# Reshaping a nanobody against a bacterial zinc-dependent hydrolase

A lysine projects from a helix at the centre of this binding site, offering both a positive charge and a long hydrocarbon stem. It belongs to the target, a zinc-dependent hydrolase from Bacillota, of which the sequence below may represent a single domain. The binder was a nanobody of 123 residues. All structures and outcomes described here were predicted by computation, and none came from an experiment.

Target sequence: MIVVVSINMKEFKIAAGPDIISRGFVYMRESGDLISEAQVLISKHLEKVLERKTNQWSEIKNEITETLAPFLYERTKRRPMILPIIMEI

Starting nanobody: QVQLVESGGGLAKPGGSLRLSCVATGTSIKNAILGWYRQAPGKDRELVAEILTGTSTSYADSVKGRFTISRDDAKNAVYLQMSDLKSEDTAVYYCNIFKLERIRGRLRPASYWGQGTRVTVSS

Computed backbone of the complex, before any changes:
């Protein structure tokens, strides 16, 4: 499962995303709502991290994983590999 | 245009109860994170309660066990049941919607706020 987010590091704001790319997982029942819920949840947690004005990309990537993994497990009982990709603009 | 209409505020006595309501128009609360915030005179705005798209909720320590947030996606509404009210609960209470909106193919965060409803708890 790939999570792509574009971040303006000068303003510490999400510029685009998160976009979630998943094969196989997309075919789960109600996966459309699941992905939309995950996107909103990740975005809210990332905005909180960015309010600290961090320059550490590892902190941003860790927040994505630490948010998404428990959410997916609670809803699906699965632990897919999560690959966060940060695009700086 | 998005509007959040809050209601249910007012005067209460200590130990009393109030139920706040927030009805959204111009946007759906489906797949959104909903929250109630409050701001007492001379203090910063603080998160009181938050509810995700499911039943997952979070509360400030000062209201845990006394307040309950709920949502009704069919009515496009979020609620805050306040019980065992205390004088320190006196504040203006704000409804918040946090969601993503797709603009020209890109997802962007959007946060919407109500105008606030005043809650006063006094003897």
């Amino acid at each position: 499962m790939i999570v792509v987010v574009s971040i303006n590091m000068k303003e510490f704001k999400i510029a685009a995303g998160p976009d979630i790319i998943s094969r196989g997982f997309v075919y789960m029942r109600e996966s459309g709502d699941l992905i939309s819920e995950a996107q909103v949840l990740i975005s809210k947690h990332l905005e909180k991290v960015l309010e600290r004005k961090t320059n550490q990309w590892s902190e941003i990537k860790n927040e994505i994983t630490e948010t998404l993994a428990p959410f997916l497990y609670e809803r699906t009982k699965r632990r897919p590999m999560i690959l966060p990709i940060i695009m700086e603009i | 245009q998005v509007q959040l209409v809050e209601s249910g505020g007012g005067l209460a006595k200590p130990g009393g109860s109030l139920r706040l309501s927030c009805v959204a128009t111009g946007t759906s609360i489906k797949n959104a994170i909903l929250g109630w915030y409050r701001q007492a005179p001379g203090k910063d705005r603080e998160l009181v309660a938050e509810i995700l798209t499911g039943t997952s909720t979070s509360y400030a320590d000062s209201v845990k066990g006394r307040f309950t947030i709920s949502r009704d996606d069919a009515k496009n509404a979020v609620y805050l049941q306040m019980s065992d009210l205390k004088s320190e609960d006196t504040a203006v209470y704000y409804c918040n919607i946090f969601k993503l909106e797709r603009i020209r193919g890109r997802l962007r965060p959007a946060s919407y706020w109500g105008q606030g409803t005043r809650v006063t708890v006094s003897s």

Residues are numbered sequentially along each chain, not by an antibody convention. In the starting model, the central lysine, target K44, formed a salt bridge with binder E50 and touched binder I33 and F98. The nanobody's CDR1 loop met target D33 and S36, CDR2 lay against target E37 and L41, and CDR3 stretched from the helix to the loop at target G17. Each variant was made from, and compared with, the best design up to that point, called the working design.

## 1. G54D/L100S/P109Q

G54D/L100S/P109Q was predicted to weaken binding. Binder G54, in CDR2, had only grazed target R75. In CDR3, L100 had rested against target Q39, V40 and S43, and P109 against target E47. The variant could not be placed reliably on the target, so its new contacts were unknown. Lost nonpolar surface or altered loop shape may have contributed, but no single change could be blamed. The starting design was retained.

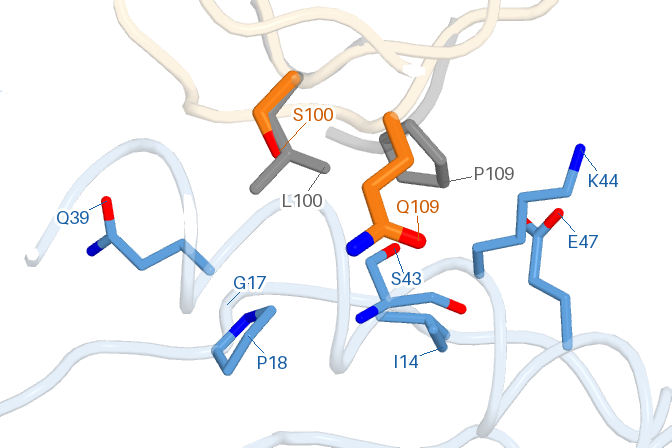
L100S and P109Q near target Q39, S43 and E47, with the variant laid onto the earlier pose, old side chains in gray, new ones in orange and target residues in blue. Each close-up shows one of several predicted models, with close polar atoms joined by dashes; the text follows the consensus of the predictions, so the two can differ.

## 2. R108S

Carrying R108S, the binder was expected to attach less firmly. This CDR3 arginine had made only glancing contact with target I14 and A15, yet the serine variant had no dependable pose. Such light contacts did not explain the loss, and the change was discarded.

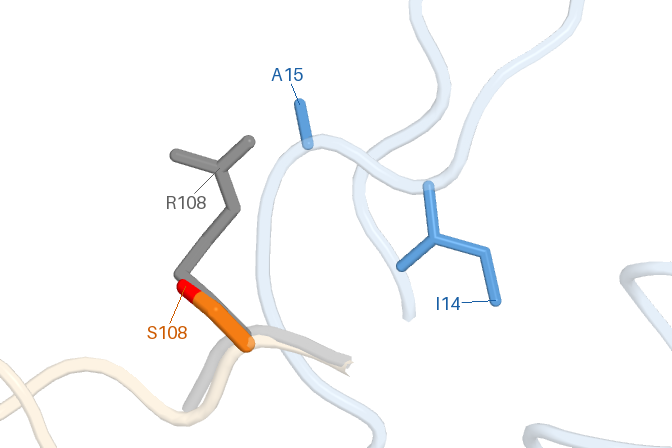
R108S beside target I14 and A15.

## 3. F98H

The model suggested that F98H enhanced recognition of the target. In CDR3, the phenylalanine had lain across target V40, S43, K44 and E47. Histidine stayed against K44 and formed hydrogen bonds to S43 and the K44 backbone. Nearby, binder L100 traded target S43 for P18, and binder P109 reached target I14. A compact ring with polar nitrogens plausibly suited this partly polar surface, although the neighbouring adjustments may also have mattered. This variant became the working design.

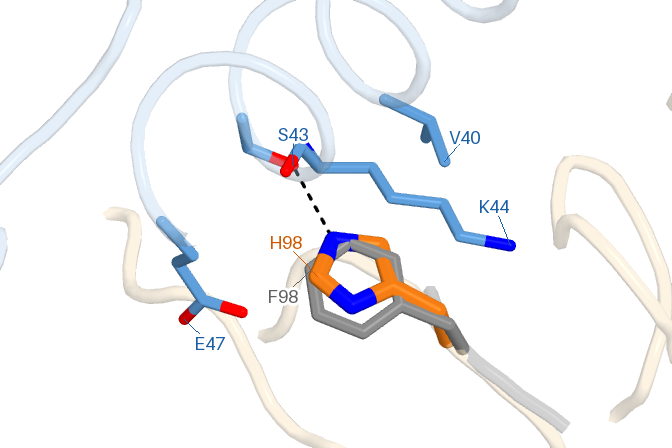
F98H among target V40, S43, K44 and E47.

## 4. L107F

With L107F introduced, predicted binding held about steady. Binder residue 107, in CDR3, kept its backbone hydrogen bond to the backbone of target G17, and the new ring added contact with G17 and Q39. A main-chain bond can survive a change of side chain, which may explain the tolerance. The added contact brought no clear benefit, so leucine stayed.

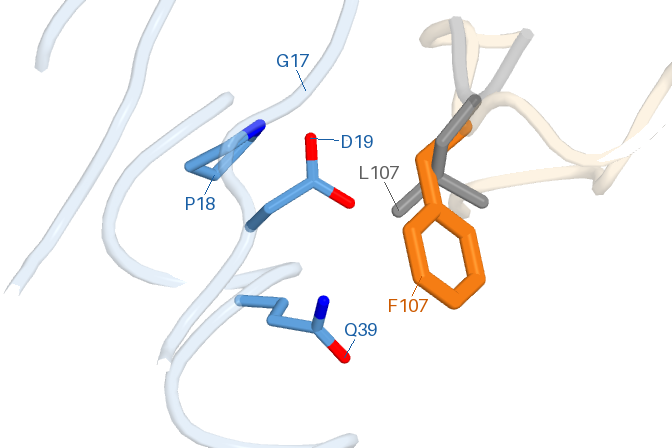
L107F beside target G17, P18, D19 and Q39.

## 5. L100F

L100F greatly weakened predicted binding. The binder's leucine had sat between target P18 in the loop and Q39 and V40 on the helix. With phenylalanine, no trustworthy arrangement of the complex emerged. The space probably could not accommodate a large, rigid ring, and the change was rejected.

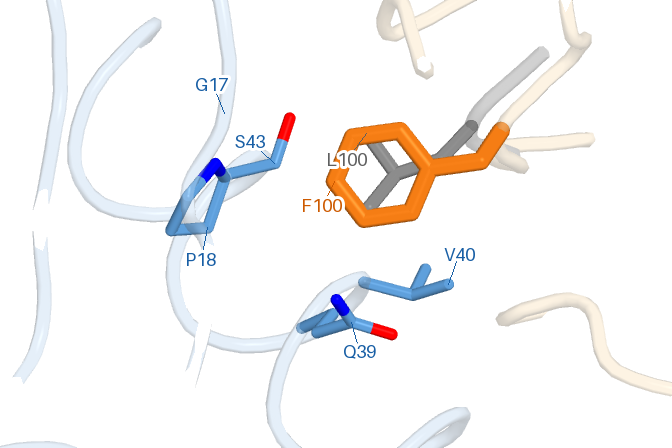
L100F near target P18, Q39, V40 and S43.

## 6. L100I/L107I/P109T

Carrying L100I/L107I/P109T, the binder was expected to attach far less firmly. These CDR3 positions had supplied contact with target P18, Q39 and V40, the backbone bond to target G17, and contact with target I14 and E47, respectively. The variant's placement was too uncertain to show what survived. All the new residues branch next to the backbone, which could have distorted the loop, but their effects were not separated. None was kept.

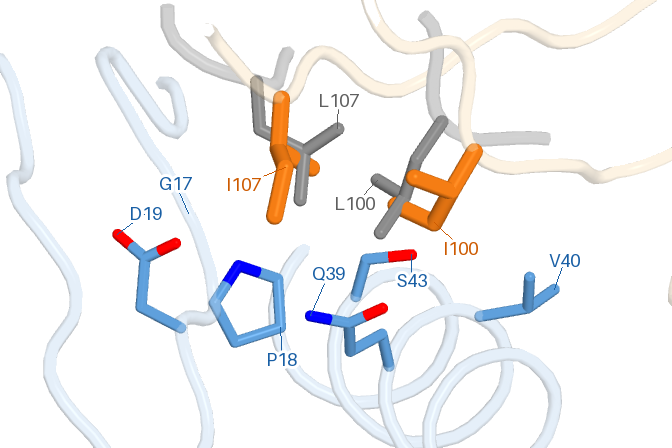
L100I and L107I near target G17, P18, Q39 and V40.

## 7. N31H

The model suggested that N31H improved recognition. The CDR1 asparagine had touched target S36. Histidine preserved that contact, lay against target D33 and formed a hydrogen bond with it. An imidazole can donate a hydrogen bond to a carboxylate while presenting a flat face for packing, which apparently outweighed a lost hydrogen bond between binder T53 and target E37. N31H joined F98H in the working design.

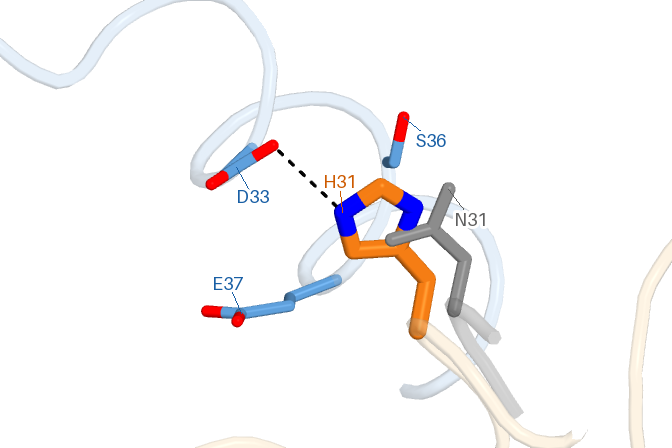
N31H beside target D33, S36 and E37.

## 8. A32W/K99L/L107Q

Introducing A32W/K99L/L107Q gave much looser predicted binding. Binder A32 in CDR1 and K99 in CDR3 had only brushed target V40, while binder L107 had made the backbone bond to target G17. No reliable pose was found for the variant. A residue with little target contact may still support a loop, so tryptophan in place of alanine could have been disruptive, but the cause remained unresolved. The working design stood.

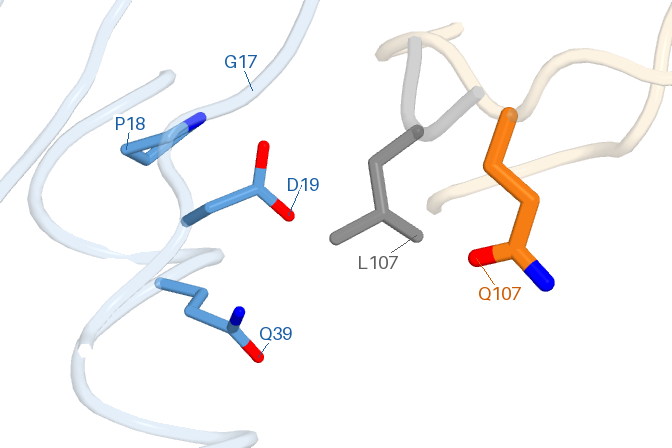
L107Q near target G17, P18, D19 and Q39, with the variant laid onto the earlier pose.

## 9. S56W

S56W was predicted to improve binding. The CDR2 serine had made no consistent contact with the target, whereas tryptophan reached target L41, P70, F71 and E74. Binder Y37 also gained a hydrogen bond to target K44, and binder L100 regained contact with target S43. The broad indole ring probably helped by covering a largely hydrophobic patch that serine was too short to reach. The change was carried forward.

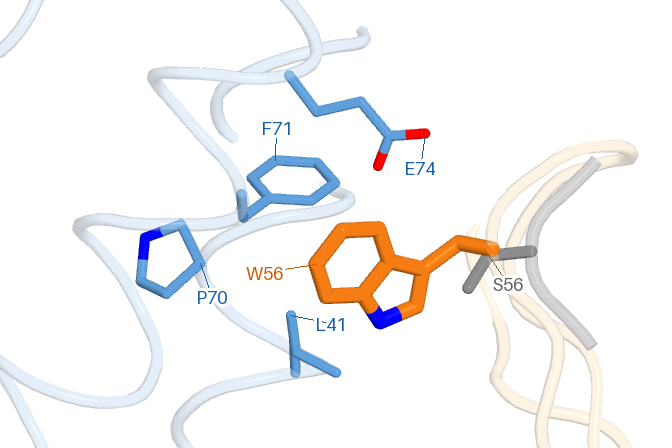
S56W against target L41, P70, F71 and E74.

## 10. L52Y

Carrying L52Y, the binder was expected to attach much less firmly. This CDR2 leucine had touched target E37, L41 and F71, and tyrosine retained only L41. Binder W56 lost its contacts with target L41 and P70, and binder L100 lost target S43. Binder T53 gained packing and a hydrogen bond with target E37, evidently too little to compensate. The larger ring seemed to have crowded the neighbouring tryptophan partly off its patch, and leucine was retained.

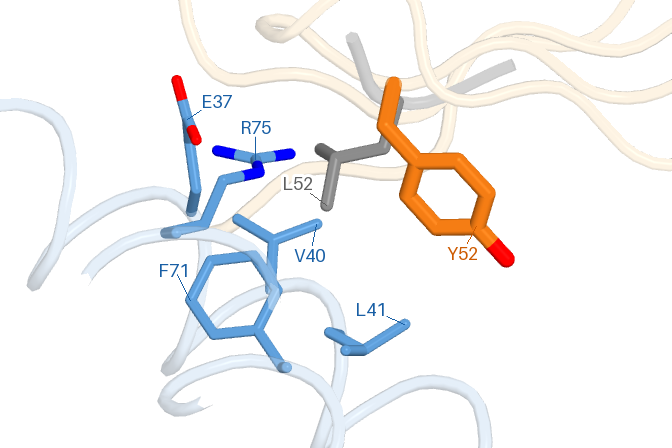
L52Y near target E37, L41 and F71.

## 11. H98F

The model suggested that the reversion H98F left recognition essentially unchanged. The binder gave up its hydrogen bonds to target S43 and the K44 backbone, while phenylalanine again spread across target V40, S43, K44 and E47. Binder P109 lost contact with target I14. Histidine's earlier advantage therefore appeared to depend on the rest of the design: with binder H31 and W56 present, either ring served. Histidine remained in the working design.

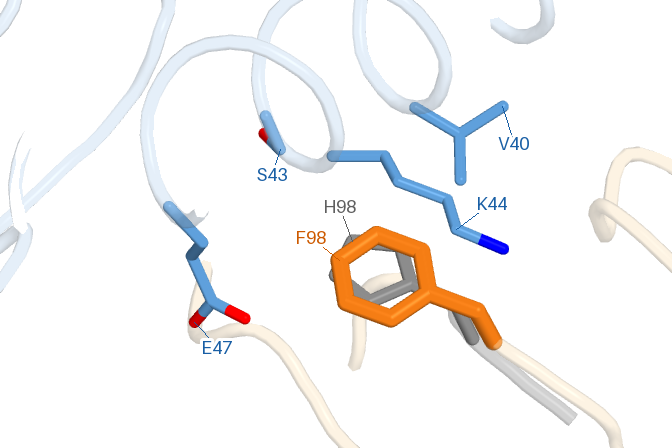
H98F among target V40, S43, K44 and E47.

## 12. L100N

With L100N introduced, predicted binding became looser. Leucine had rested against target Q39, V40 and S43. Asparagine instead formed hydrogen bonds to the Q39 backbone and to S43. Binder H98 gained a hydrogen bond to target E47, and binder L107 gained contact with target Q39. An amide must shed water to make such bonds, and in this setting they may not have repaid that cost and the lost nonpolar contact. The variant was set aside.

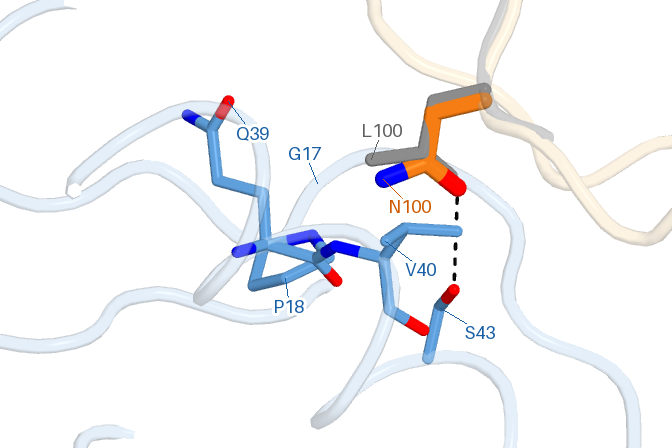
L100N beside target Q39, V40 and S43.

## 13. W56G

W56G sharply weakened predicted binding. Glycine replaced none of the tryptophan's contacts with target L41, P70, F71 and E74. Binder L52 also lost target E37 and F71, and binder L100 lost target S43. New contacts from binder T53 to target E37 and binder L100 to target P18 did not make up the deficit. The result supported the view that the indole anchored CDR2, and W56 was kept.

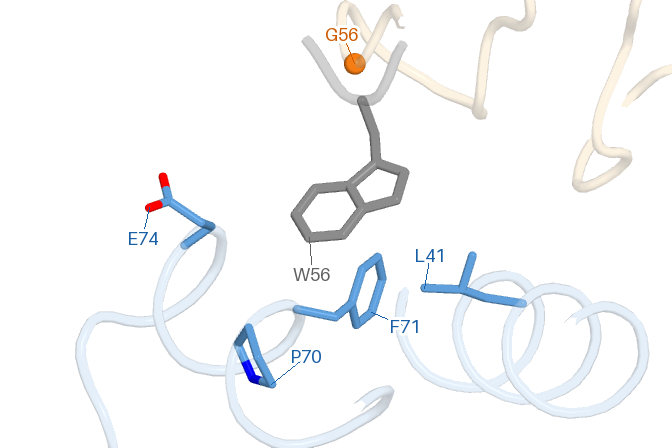
W56G beside target L41, P70, F71 and E74.

## 14. W56F/T57P/P109R

Carrying W56F/T57P/P109R, the binder was expected to attach far less firmly. In CDR2, F56 made a backbone hydrogen bond to target E74 but lacked the tryptophan's packing, and position 57 had no lasting target contact before or after. In CDR3, R109 formed a salt bridge with target E47 but gave up the proline's contact with target I14.

Elsewhere, binder H31 gained a hydrogen bond to target E37 and binder T55 touched target F71, while the bonds from binder H98 to target S43 and binder L107 to target G17 disappeared. Both CDR2 and CDR3 thus seemed to lose their grip, though the damage could not be assigned to one change. The variant was rejected.

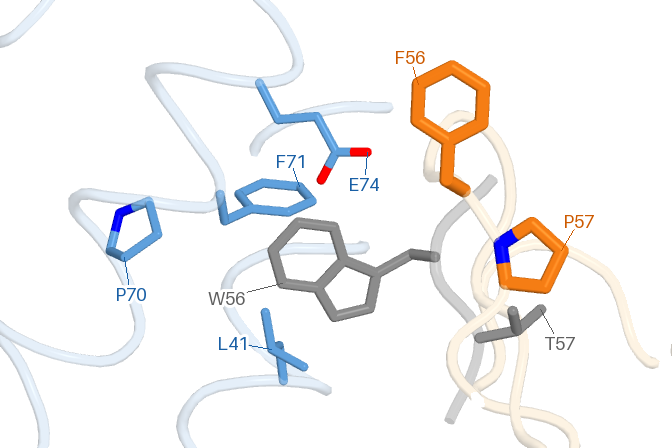
W56F and T57P near target L41, P70, F71 and E74.

## 15. H98F/L100N/R108I

The model suggested that H98F/L100N/R108I enhanced recognition. Binder F98 exchanged the histidine's hydrogen bonds for broad contact with target V40, S43, K44 and E47. Binder N100 replaced the leucine's packing with hydrogen bonds to target S43 and the Q39 backbone. Binder I108 lightly touched target A15 and A16, where arginine had grazed A15. Binder L107 gained target Q39, and binder L52 lost target F71.

Separately, H98F had been neutral and L100N unfavourable. Together they may have divided the work, with phenylalanine covering target V40 and asparagine bonding to target S43. R108I may also have contributed, but it was never tried alone. All three changes entered the working design.

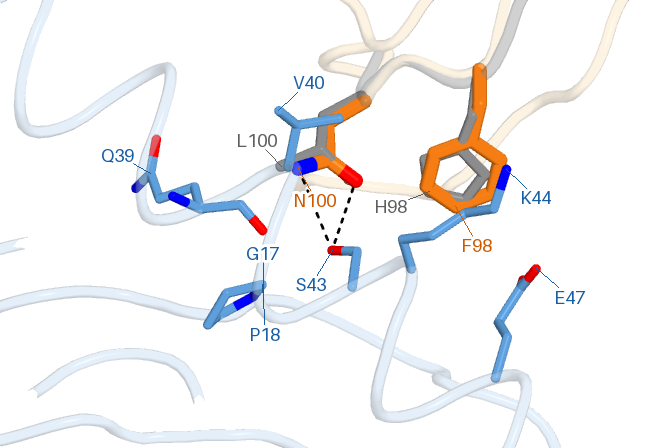
H98F and L100N near target Q39, V40, S43, K44 and E47.

## 16. F98W

Introducing F98W gave looser predicted binding. Tryptophan kept the binder's contacts with target S43, K44 and E47 and added a hydrogen bond to S43, but lost V40. Histidine had done well with a bond to S43 and without V40, so the indole's greater bulk was the likelier problem. Phenylalanine was retained.

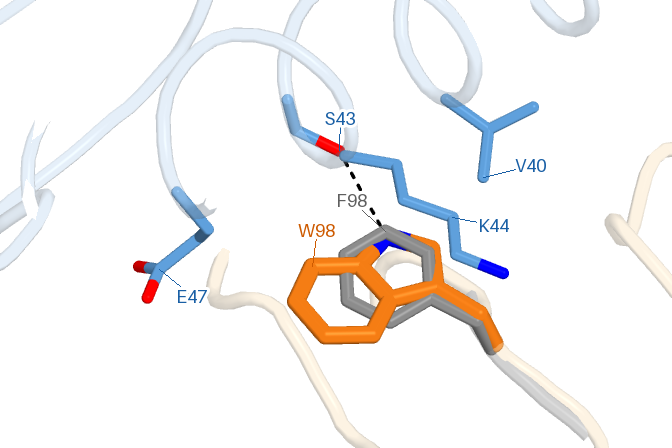
F98W among target V40, S43, K44 and E47.

## What the target wants from a binder

The best design was variant 15, which differed from the start by N31H/S56W/L100N/R108I, position 98 having returned to phenylalanine. Its predicted binding was far better than that of the starting nanobody, and its interface was modelled with confidence.

Final nanobody: QVQLVESGGGLAKPGGSLRLSCVATGTSIKHAILGWYRQAPGKDRELVAEILTGTWTSYADSVKGRFTISRDDAKNAVYLQMSDLKSEDTAVYYCNIFKNERIRGRLIPASYWGQGTRVTVSS

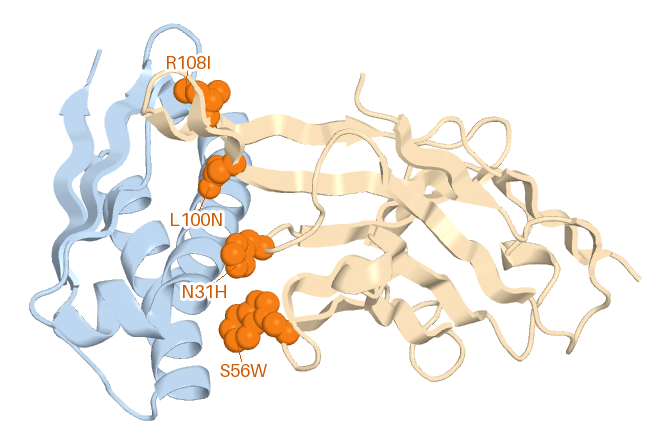
The whole final complex, with the target in pale blue, the binder in pale orange and the side chains that differ from the start as orange spheres.

The predictions favoured a large aromatic side chain, tryptophan, at binder position 56 to cover target L41, P70, F71 and E74, with a compact leucine beside it at 52. They favoured histidine at binder 31 to bond with target D33, and a single ring, phenylalanine or histidine, at binder 98 against target K44. Binder 100 suited a medium-sized residue: leucine, or asparagine when accompanied by F98 and I108.

The final model also kept the salt bridge from binder E50 to target K44 and the nonpolar contact of binder I33 with target V40, L41 and K44, and showed binder T55 bonding to target E74. None of these binder positions was varied. In CDR3, R106 touched target A16, L107 held target G17 through the backbone, and P109 lay against target I14 and E47.

The predictions argued against tyrosine at binder 52, tryptophan at 98, phenylalanine at 100, serine at 108 and removal of the side chain at 56. Every variant that replaced binder P109 also fared worse, though always alongside other changes. Overall, they favoured covering the exposed hydrophobic patch and matching side-chain size elsewhere, since an added hydrogen bond or salt bridge did not by itself ensure a better design.